Client: The target is the Spo0E-like sporulation regulatory protein of Caloranaerobacter azorensis, possibly just one domain of it: MDLLQSIRQAEIQLEVAESIFNHAEDPELIDIAIIDMLSAEKKLNRLRKLAKKEGVKSGNYITSFR

The starting nanobody, numbered sequentially rather than by an antibody scheme, is: QVQLQESGGGLVQAGGSLRLSCAVSGISVSSAIMYWYRQAPGKQRELVAIIGSRGNTWYADSAKGRFTISRDNTKNTVYLQMDNLKPEDTAVYYCNALYNHFDYWGQGTQVTVSS

In silico complex, binder last:
């Protein structure tokens, strides 16, 4: 799996978790969604740093990370 | 163009209160998930509070019971009410919006709590 595909999958994970956070009513589901949001954030930060390090080839550069 | 601008920081005695504001333009605060982060000198940025699009909230353990996130949709502004402040709350506070897969950040506002 290439680096851009990994970034896209982490973004989807983040989107799904945020949708659950916004729409769920069960407090336990909301807590799980926040764990997933924070995990996806950390994954994105690491993947985007790696893309920046290798960005001479084809990475996505974003001027700020979460 | 999405812009976020924090204000309301300053110097306050321990036990005091401050209210931070995050004025938002370019998106509606009711359509985004809004975050407050803080970063103390020499430390990693940490998440403090979240307000979702339906008004649901979440707080980090360090903030629970002392901080309240809220918003005013007519002013398109998010707030962080900080009560019973402690010296360890000293940090630059940033608001952040996640909208349409992108993060938008303000410039930050300094909060300094003296003992």
């Amino acid at each position: 799996m290439d680096l851009l595909q990994s970034i896209r999958q982490a973004e989807i994970q983040l989107e799904v978790a945020e949708s659950i956070f916004n729409h769920a009513e069960d407090p336990e589901l909301i807590d799980i969604a926040i764990i997933d949001m924070l995990s996806a954030e950390k994954k994105l930060n690491r993947l985007r740093k790696l893309a920046k390090k290798e960005g001479v080839k084809s990475g996505n550069y974003i001027t700020s990370f979460r | 163009q999405v812009q976020l601008q924090e204000s309301g920081g300053g110097l306050v005695q321990a036990g005091g209160s401050l209210r931070l504001s995050c004025a938002v333009s370019g998106i509606s605060v009711s359509s985004a998930i809004m975050y407050w982060y803080r970063q103390a000198p020499g430390k990693q940025r940490e998440l403090v509070a979240i307000i979702g699009s339906r008004g649901n909230t979440w707080y980090a353990d360090s903030a629970k019971g002392r901080f309240t996130i809220s918003r005013d949709n007519t002013k398109n502004t998010v707030y962080l009410q900080m009560d019973n402040l402690k010296p360890e709350d000293t940090a630059v506070y940033y608001c952040n919006a996640l909208y349409n897969h992108f993060d938008y950040w303000g410039q930050g506002t300094q909060v300094t709590v003296s003992s």

Where does it sit?

Consultant: On a mostly helical surface, where the target's hydrophobic L14, F21, I34, M37 and L38 lie among polar residues such as E15, E18 and N22. All the structures and binding effects here are computed, and none is measured.

Client: The starting design is our baseline. What does G52Y do in its CDR2?

Consultant: Predicted affinity decreases. G52 only grazes target F21 and N22, and with tyrosine the complex cannot be placed reliably. There may be too little room for a ring.

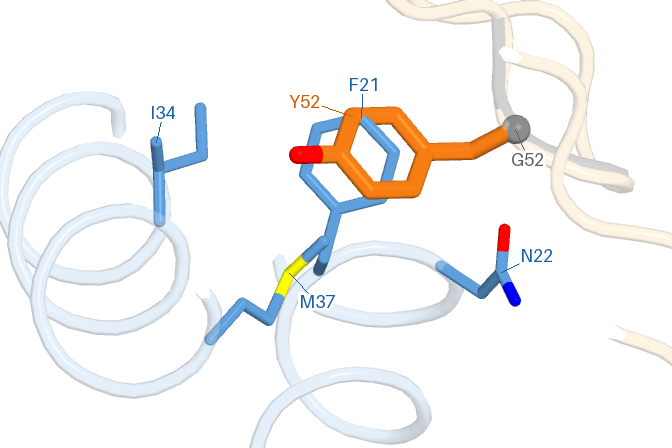
G52Y laid onto the earlier pose near target F21 and N22, with the old side chain gray, the new one orange and target residues blue. Only one of the repeated predictions is pictured each time, with dashes for its possible hydrogen bonds; the description keeps to bonds found in a majority of the models.

Client: What about I33V, Y35T, W58H and L98F together?

Consultant: This candidate underperforms in silico. In the baseline, I33 touches target E18 and F21, Y35 meets M37, W58 meets I34, and L98 lies against L14 and E18. Disturbing all of them leaves no dependable pose, and the cause cannot be singled out.

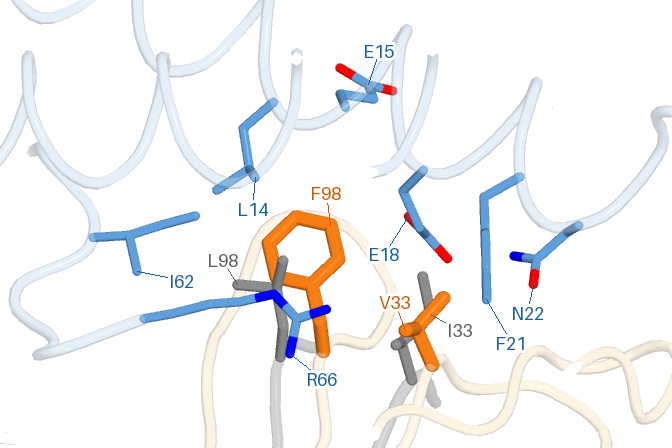
I33V and L98F near target L14, E18 and F21.

Client: And S53N, R54S, L98I and D103L?

Consultant: The set is predicted to be tolerated, ranking about level, so the baseline stays. Binder positions 53 and 54 still hydrogen-bond to target N22. I98 keeps target L14 but loses E18, while L103 trades a salt bridge with target R66 for contact with E41 and L44. Gains and losses may cancel.

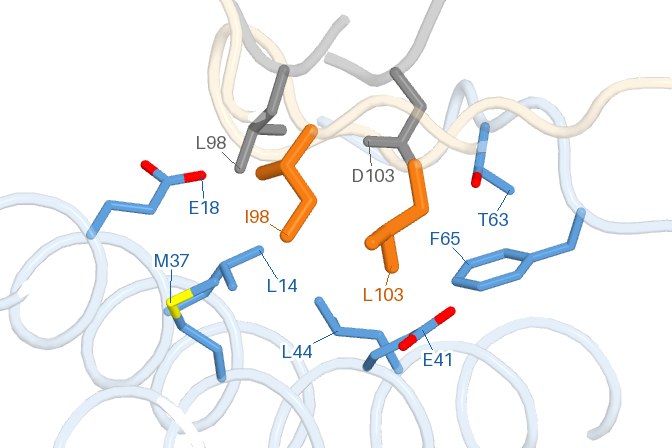
D103L and L98I near target L14, E41 and L44.

Client: What happens with N56R?

Consultant: Predicted affinity increases, and this becomes the baseline. In CDR2, N56 rests against target F21 and hydrogen-bonds to its backbone. Arginine keeps both interactions and reaches further, to the backbone of target A24 and to I30. Its long aliphatic stem and hydrogen-donating tip seem to suit a patch that mixes hydrophobic side chains with exposed carbonyls.

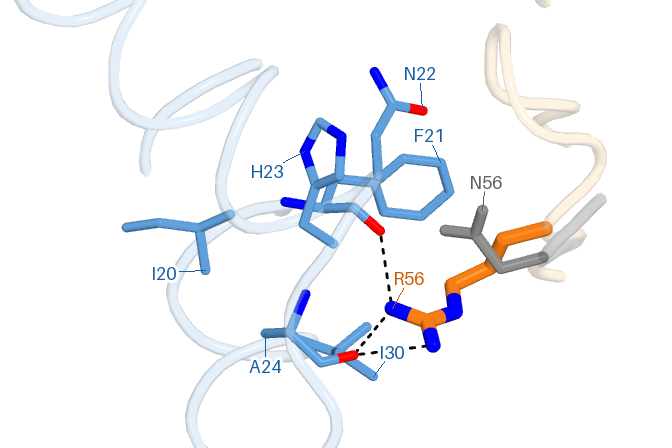
N56R near target F21, A24 and I30.

Client: With R56 in place, how do Y35N, G52A, R56G and F102Y fare?

Consultant: They rank far lower, and the binding geometry is uncertain. Glycine removes the arginine that reaches target A24 and I30. The other substitutions alter residues beside target M37, F21 and R48, so the blame may be shared.

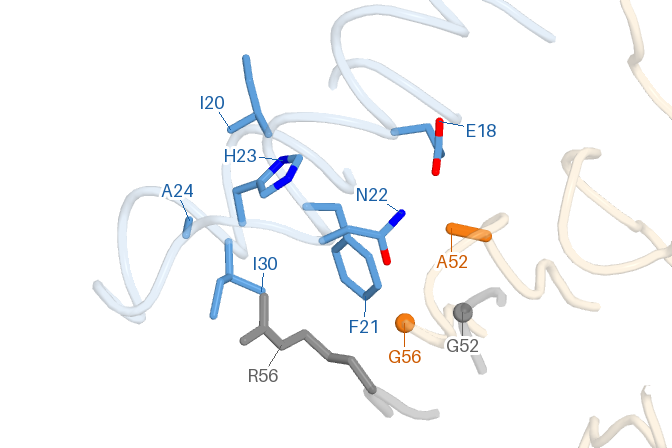
R56G and G52A near target F21, N22, A24 and I30.

Client: Suppose we combine I33H, G52Y, R56E and H101Y.

Consultant: That is predicted to be severely damaging. With no trustworthy pose, I can only infer why. G52Y already ranks lower alone, and glutamate cannot donate R56's hydrogen bonds. The candidate also replaces I33, which touches target E18, F21 and M37, and H101, which hydrogen-bonds to target E15 and the backbone of R48.

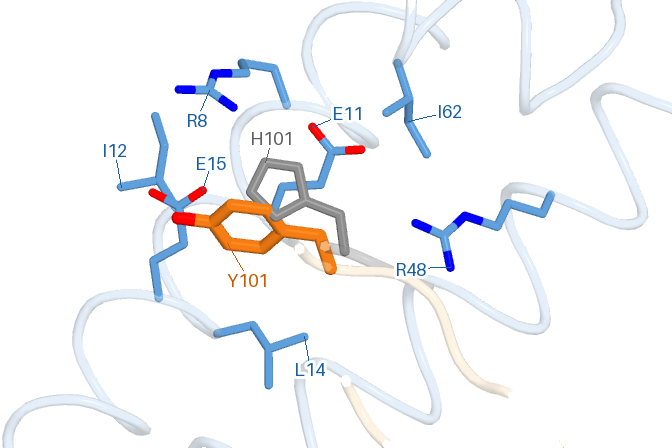
H101Y laid onto the earlier pose near target E11, E15 and R48.

Client: What about W58F alone?

Consultant: Predicted affinity is essentially unchanged, and the baseline keeps W58. Tryptophan touches target F21 and I34, whereas phenylalanine retains just I34. A smaller aromatic ring appears sufficient at this CDR2 position.

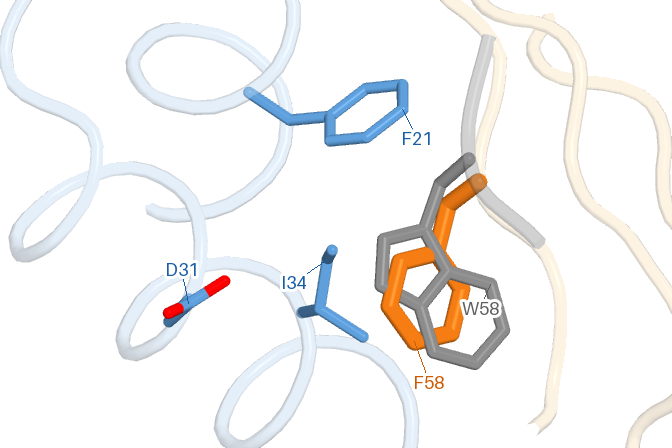
W58F near target F21, D31 and I34.

Client: And Y35G, I51L, G52L and R56A?

Consultant: The candidate underperforms badly in silico and finds no convincing placement. It strips away the side chains that meet target M37, A24 and I30. It also adds bulk at binder position 52, where the baseline's I51 and G52 only brush target F21.

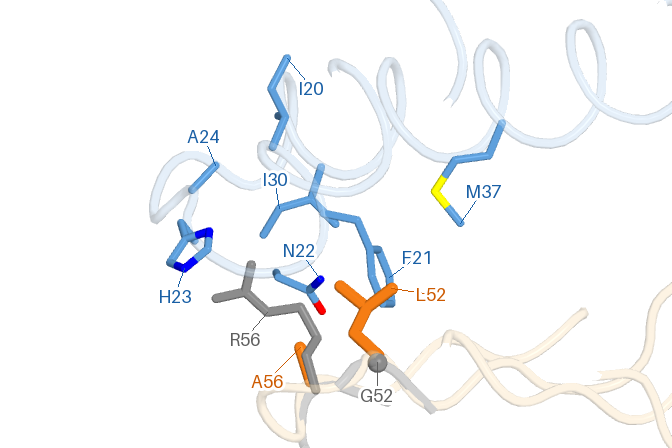
R56A and G52L laid onto the earlier pose near target F21, A24 and I30.

Client: How does G52P compare?

Consultant: It ranks lower. Glycine's light contact with target F21 and N22 gives way to an uncertain pose. Proline both takes up space and restricts the backbone, and either could upset CDR2.

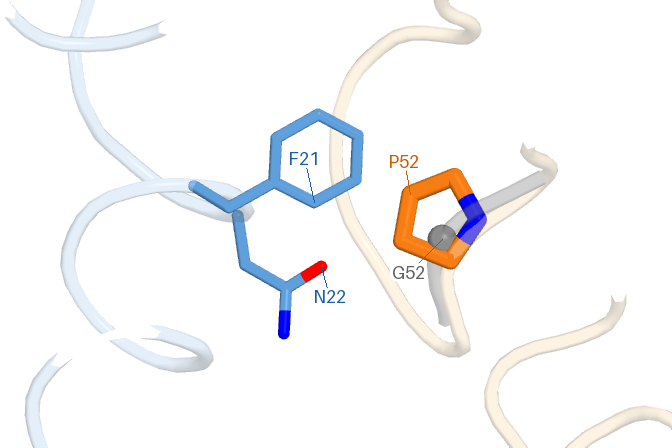
G52P near target F21 and N22.

Client: What do R56H, W58Y, H101G and D103S do?

Consultant: Predicted affinity decreases, and the pose shifts. H56 still touches target F21 and I30 but loses the backbone hydrogen bonds, while Y58 keeps only I34. G101 gives up target E11, E15 and R48. S103 makes no lasting contact, whereas D103 in this baseline sits near the like-charged target E41.

Elsewhere, binder R54 loses its hydrogen bond to target H23, and F102 leaves target R48. These losses plausibly outweigh any relief from charge repulsion.

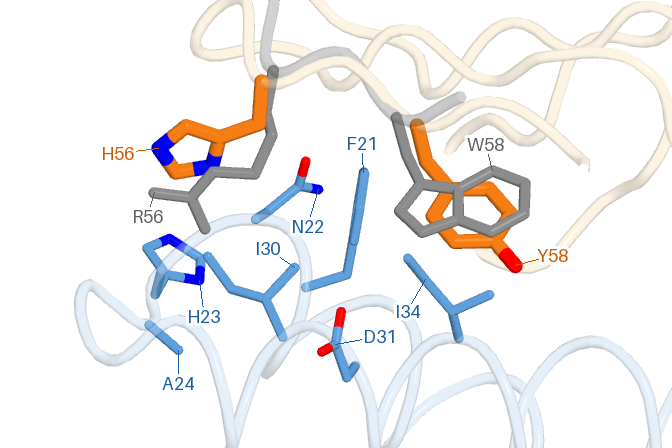
R56H and W58Y near target F21, A24, I30 and I34.

Client: Consider I51R, G52D, R54G and F102W.

Consultant: Together they rank much lower, without a reliable model of the complex. Charges enter CDR2 beside the hydrophobic target F21, the side chain bonding to target H23 disappears, and a larger ring replaces the one against target R48 and I62. Their effects cannot be separated.

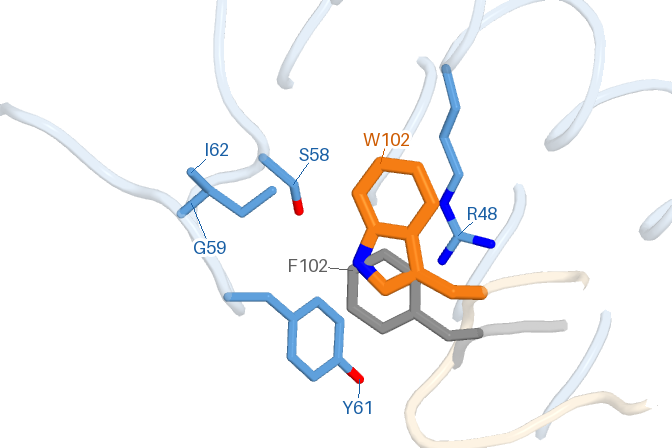
F102W near target R48 and I62.

Client: What about I50N?

Consultant: It is predicted to be damaging. In CDR2, I50 spans target F21 and I34, while asparagine keeps only F21. A polar amide is probably a poor partner for those nonpolar side chains.

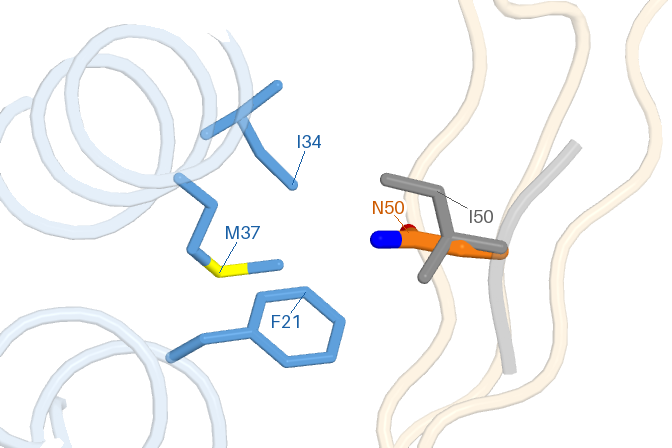
I50N near target F21, I34 and M37.

Client: And Y35H, R56I, N100F and F102M?

Consultant: This candidate underperforms in silico. H35 leaves target M37 and merely skims E41, and binder I33 loses M37 too. I56 touches target N22 in place of F21, A24 and I30. M102 loses target I62 and only grazes R48, while position 100 has no lasting contact before or after. The interface seems to thin in several places.

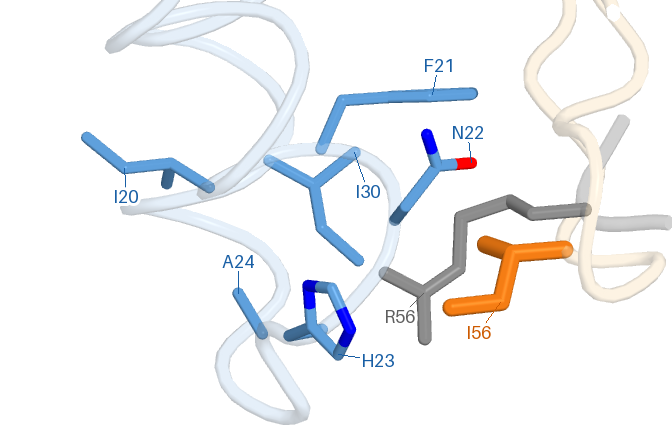
R56I near target F21, N22, A24 and I30.

Client: How about Y35F, R54F, W58I and L98F?

Consultant: Predicted affinity decreases sharply, and the placement is unresolved. The substitutions remove R54's hydrogen bond to target H23 and the ring against target F21 and I34, and change the side chains facing M37 and L14. All the new residues are hydrophobic, which suggests that hydrophobicity alone is not enough.

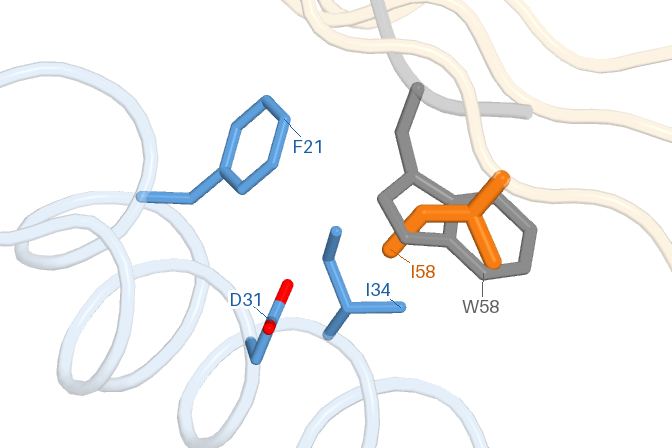
W58I near target F21, D31 and I34.

Client: What does G52I do?

Consultant: It is predicted to be very damaging, with no credible pose. Tyrosine, proline and isoleucine each rank below glycine as single substitutions. The space beside target F21 and N22 may be tight, or the loop may need glycine's backbone freedom.

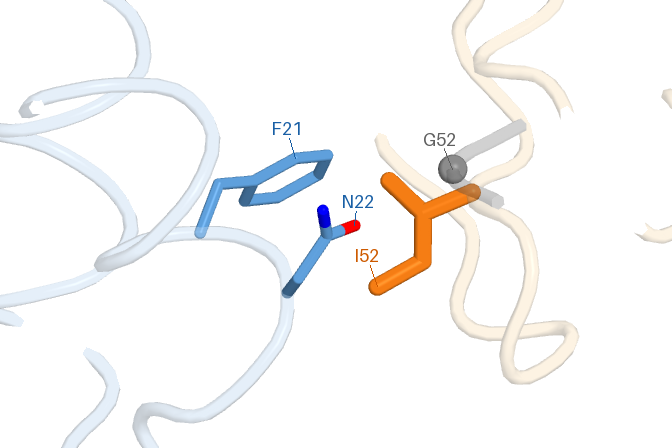
G52I near target F21 and N22.

Client: And I33V, Y35D, L98F and F102E?

Consultant: They rank lower, and the pose is undetermined. Acids replace the rings against target M37 and I62, and D35 could be repelled by target E41. The residues flanking target E18 change too. Every candidate with L98F so far lacks a reliable pose, though that substitution never comes alone.

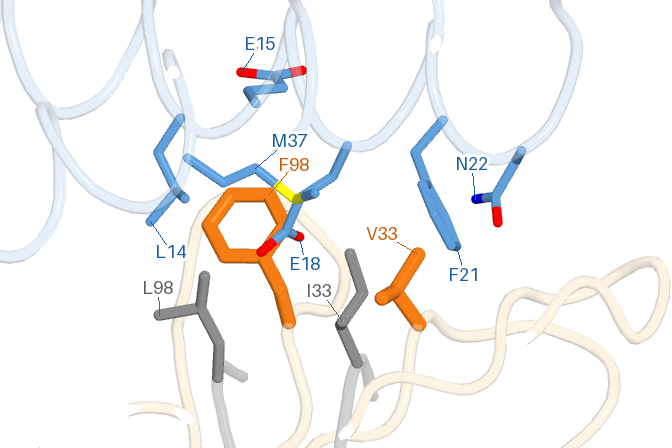
I33V and L98F near target L14, E18, F21 and M37.

Client: What about S28T, Y35R, R54G and F102Y?

Consultant: This candidate strongly outperforms the baseline in silico and replaces it. In CDR1, R35 exchanges tyrosine's contact with target M37 for a salt bridge to E41, and binder L98 now reaches both M37 and E41. G54 loses target H23 and only brushes N22. Y102 keeps target R48 but not I62, and position 28 still has no lasting contact.

The salt bridge and L98's wider contact are plausible reasons, but no substitution is isolated. R54G and F102Y also appear in candidates that rank far lower.

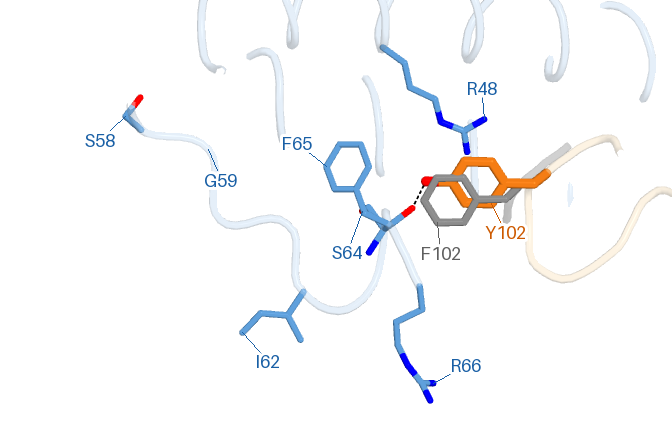
F102Y near target R48 and I62.

Client: From that baseline, what do R56S, L98A, N100K and D103P do?

Consultant: Predicted affinity decreases greatly. S56 keeps contact with target F21 but loses I30 and the backbone hydrogen bonds. A98 loses target L14 and M37 and scarcely reaches E18 and E41. K100 merely skims target R48, and P103 leaves target E41. Shortening the well-connected side chains at 56 and 98 is a likely cost.

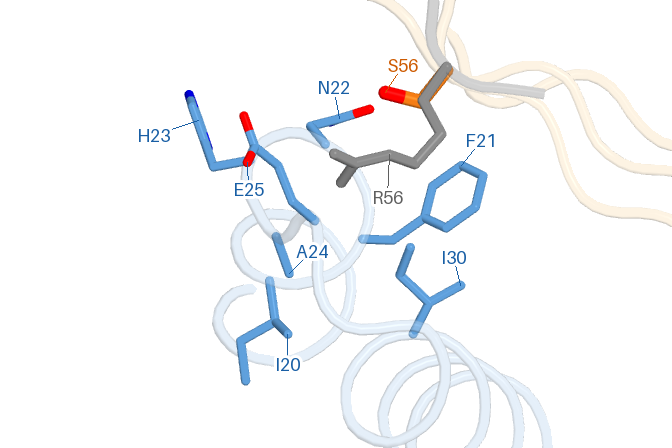
R56S near target F21, A24 and I30.

Client: Which design is best overall?

Consultant: The one carrying S28T, Y35R, R54G, N56R and F102Y. It ranks far higher than the start, and its predicted interface is confident: QVQLQESGGGLVQAGGSLRLSCAVSGITVSSAIMRWYRQAPGKQRELVAIIGSGGRTWYADSAKGRFTISRDNTKNTVYLQMDNLKPEDTAVYYCNALYNHYDYWGQGTQVTVSS

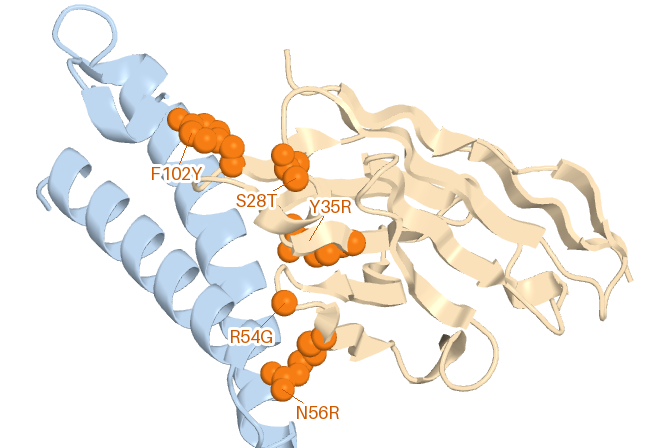
The whole final complex, with the target pale blue, the binder pale orange and side chains that differ from the start as orange spheres.

Client: So what does this target want from a binder?

Consultant: The predictions favor hydrophobic cover for target F21 and I34, from isoleucine at binder position 50 and an aromatic ring at 58, either tryptophan or phenylalanine. They favor arginine at 56, reaching target I30 and the backbone of F21 and A24, beside a polar residue at 53 that hydrogen-bonds to N22.

With less certainty about individual contributions, they favor R35 paired with target E41, aliphatic residues at 33 and 98 over target L14, E18 and M37, H101 bonding to target E15, and a ring at 102 against target R48.

They argue against replacing G52, making position 50 polar, or using combinations that shorten R56 or put phenylalanine at 98.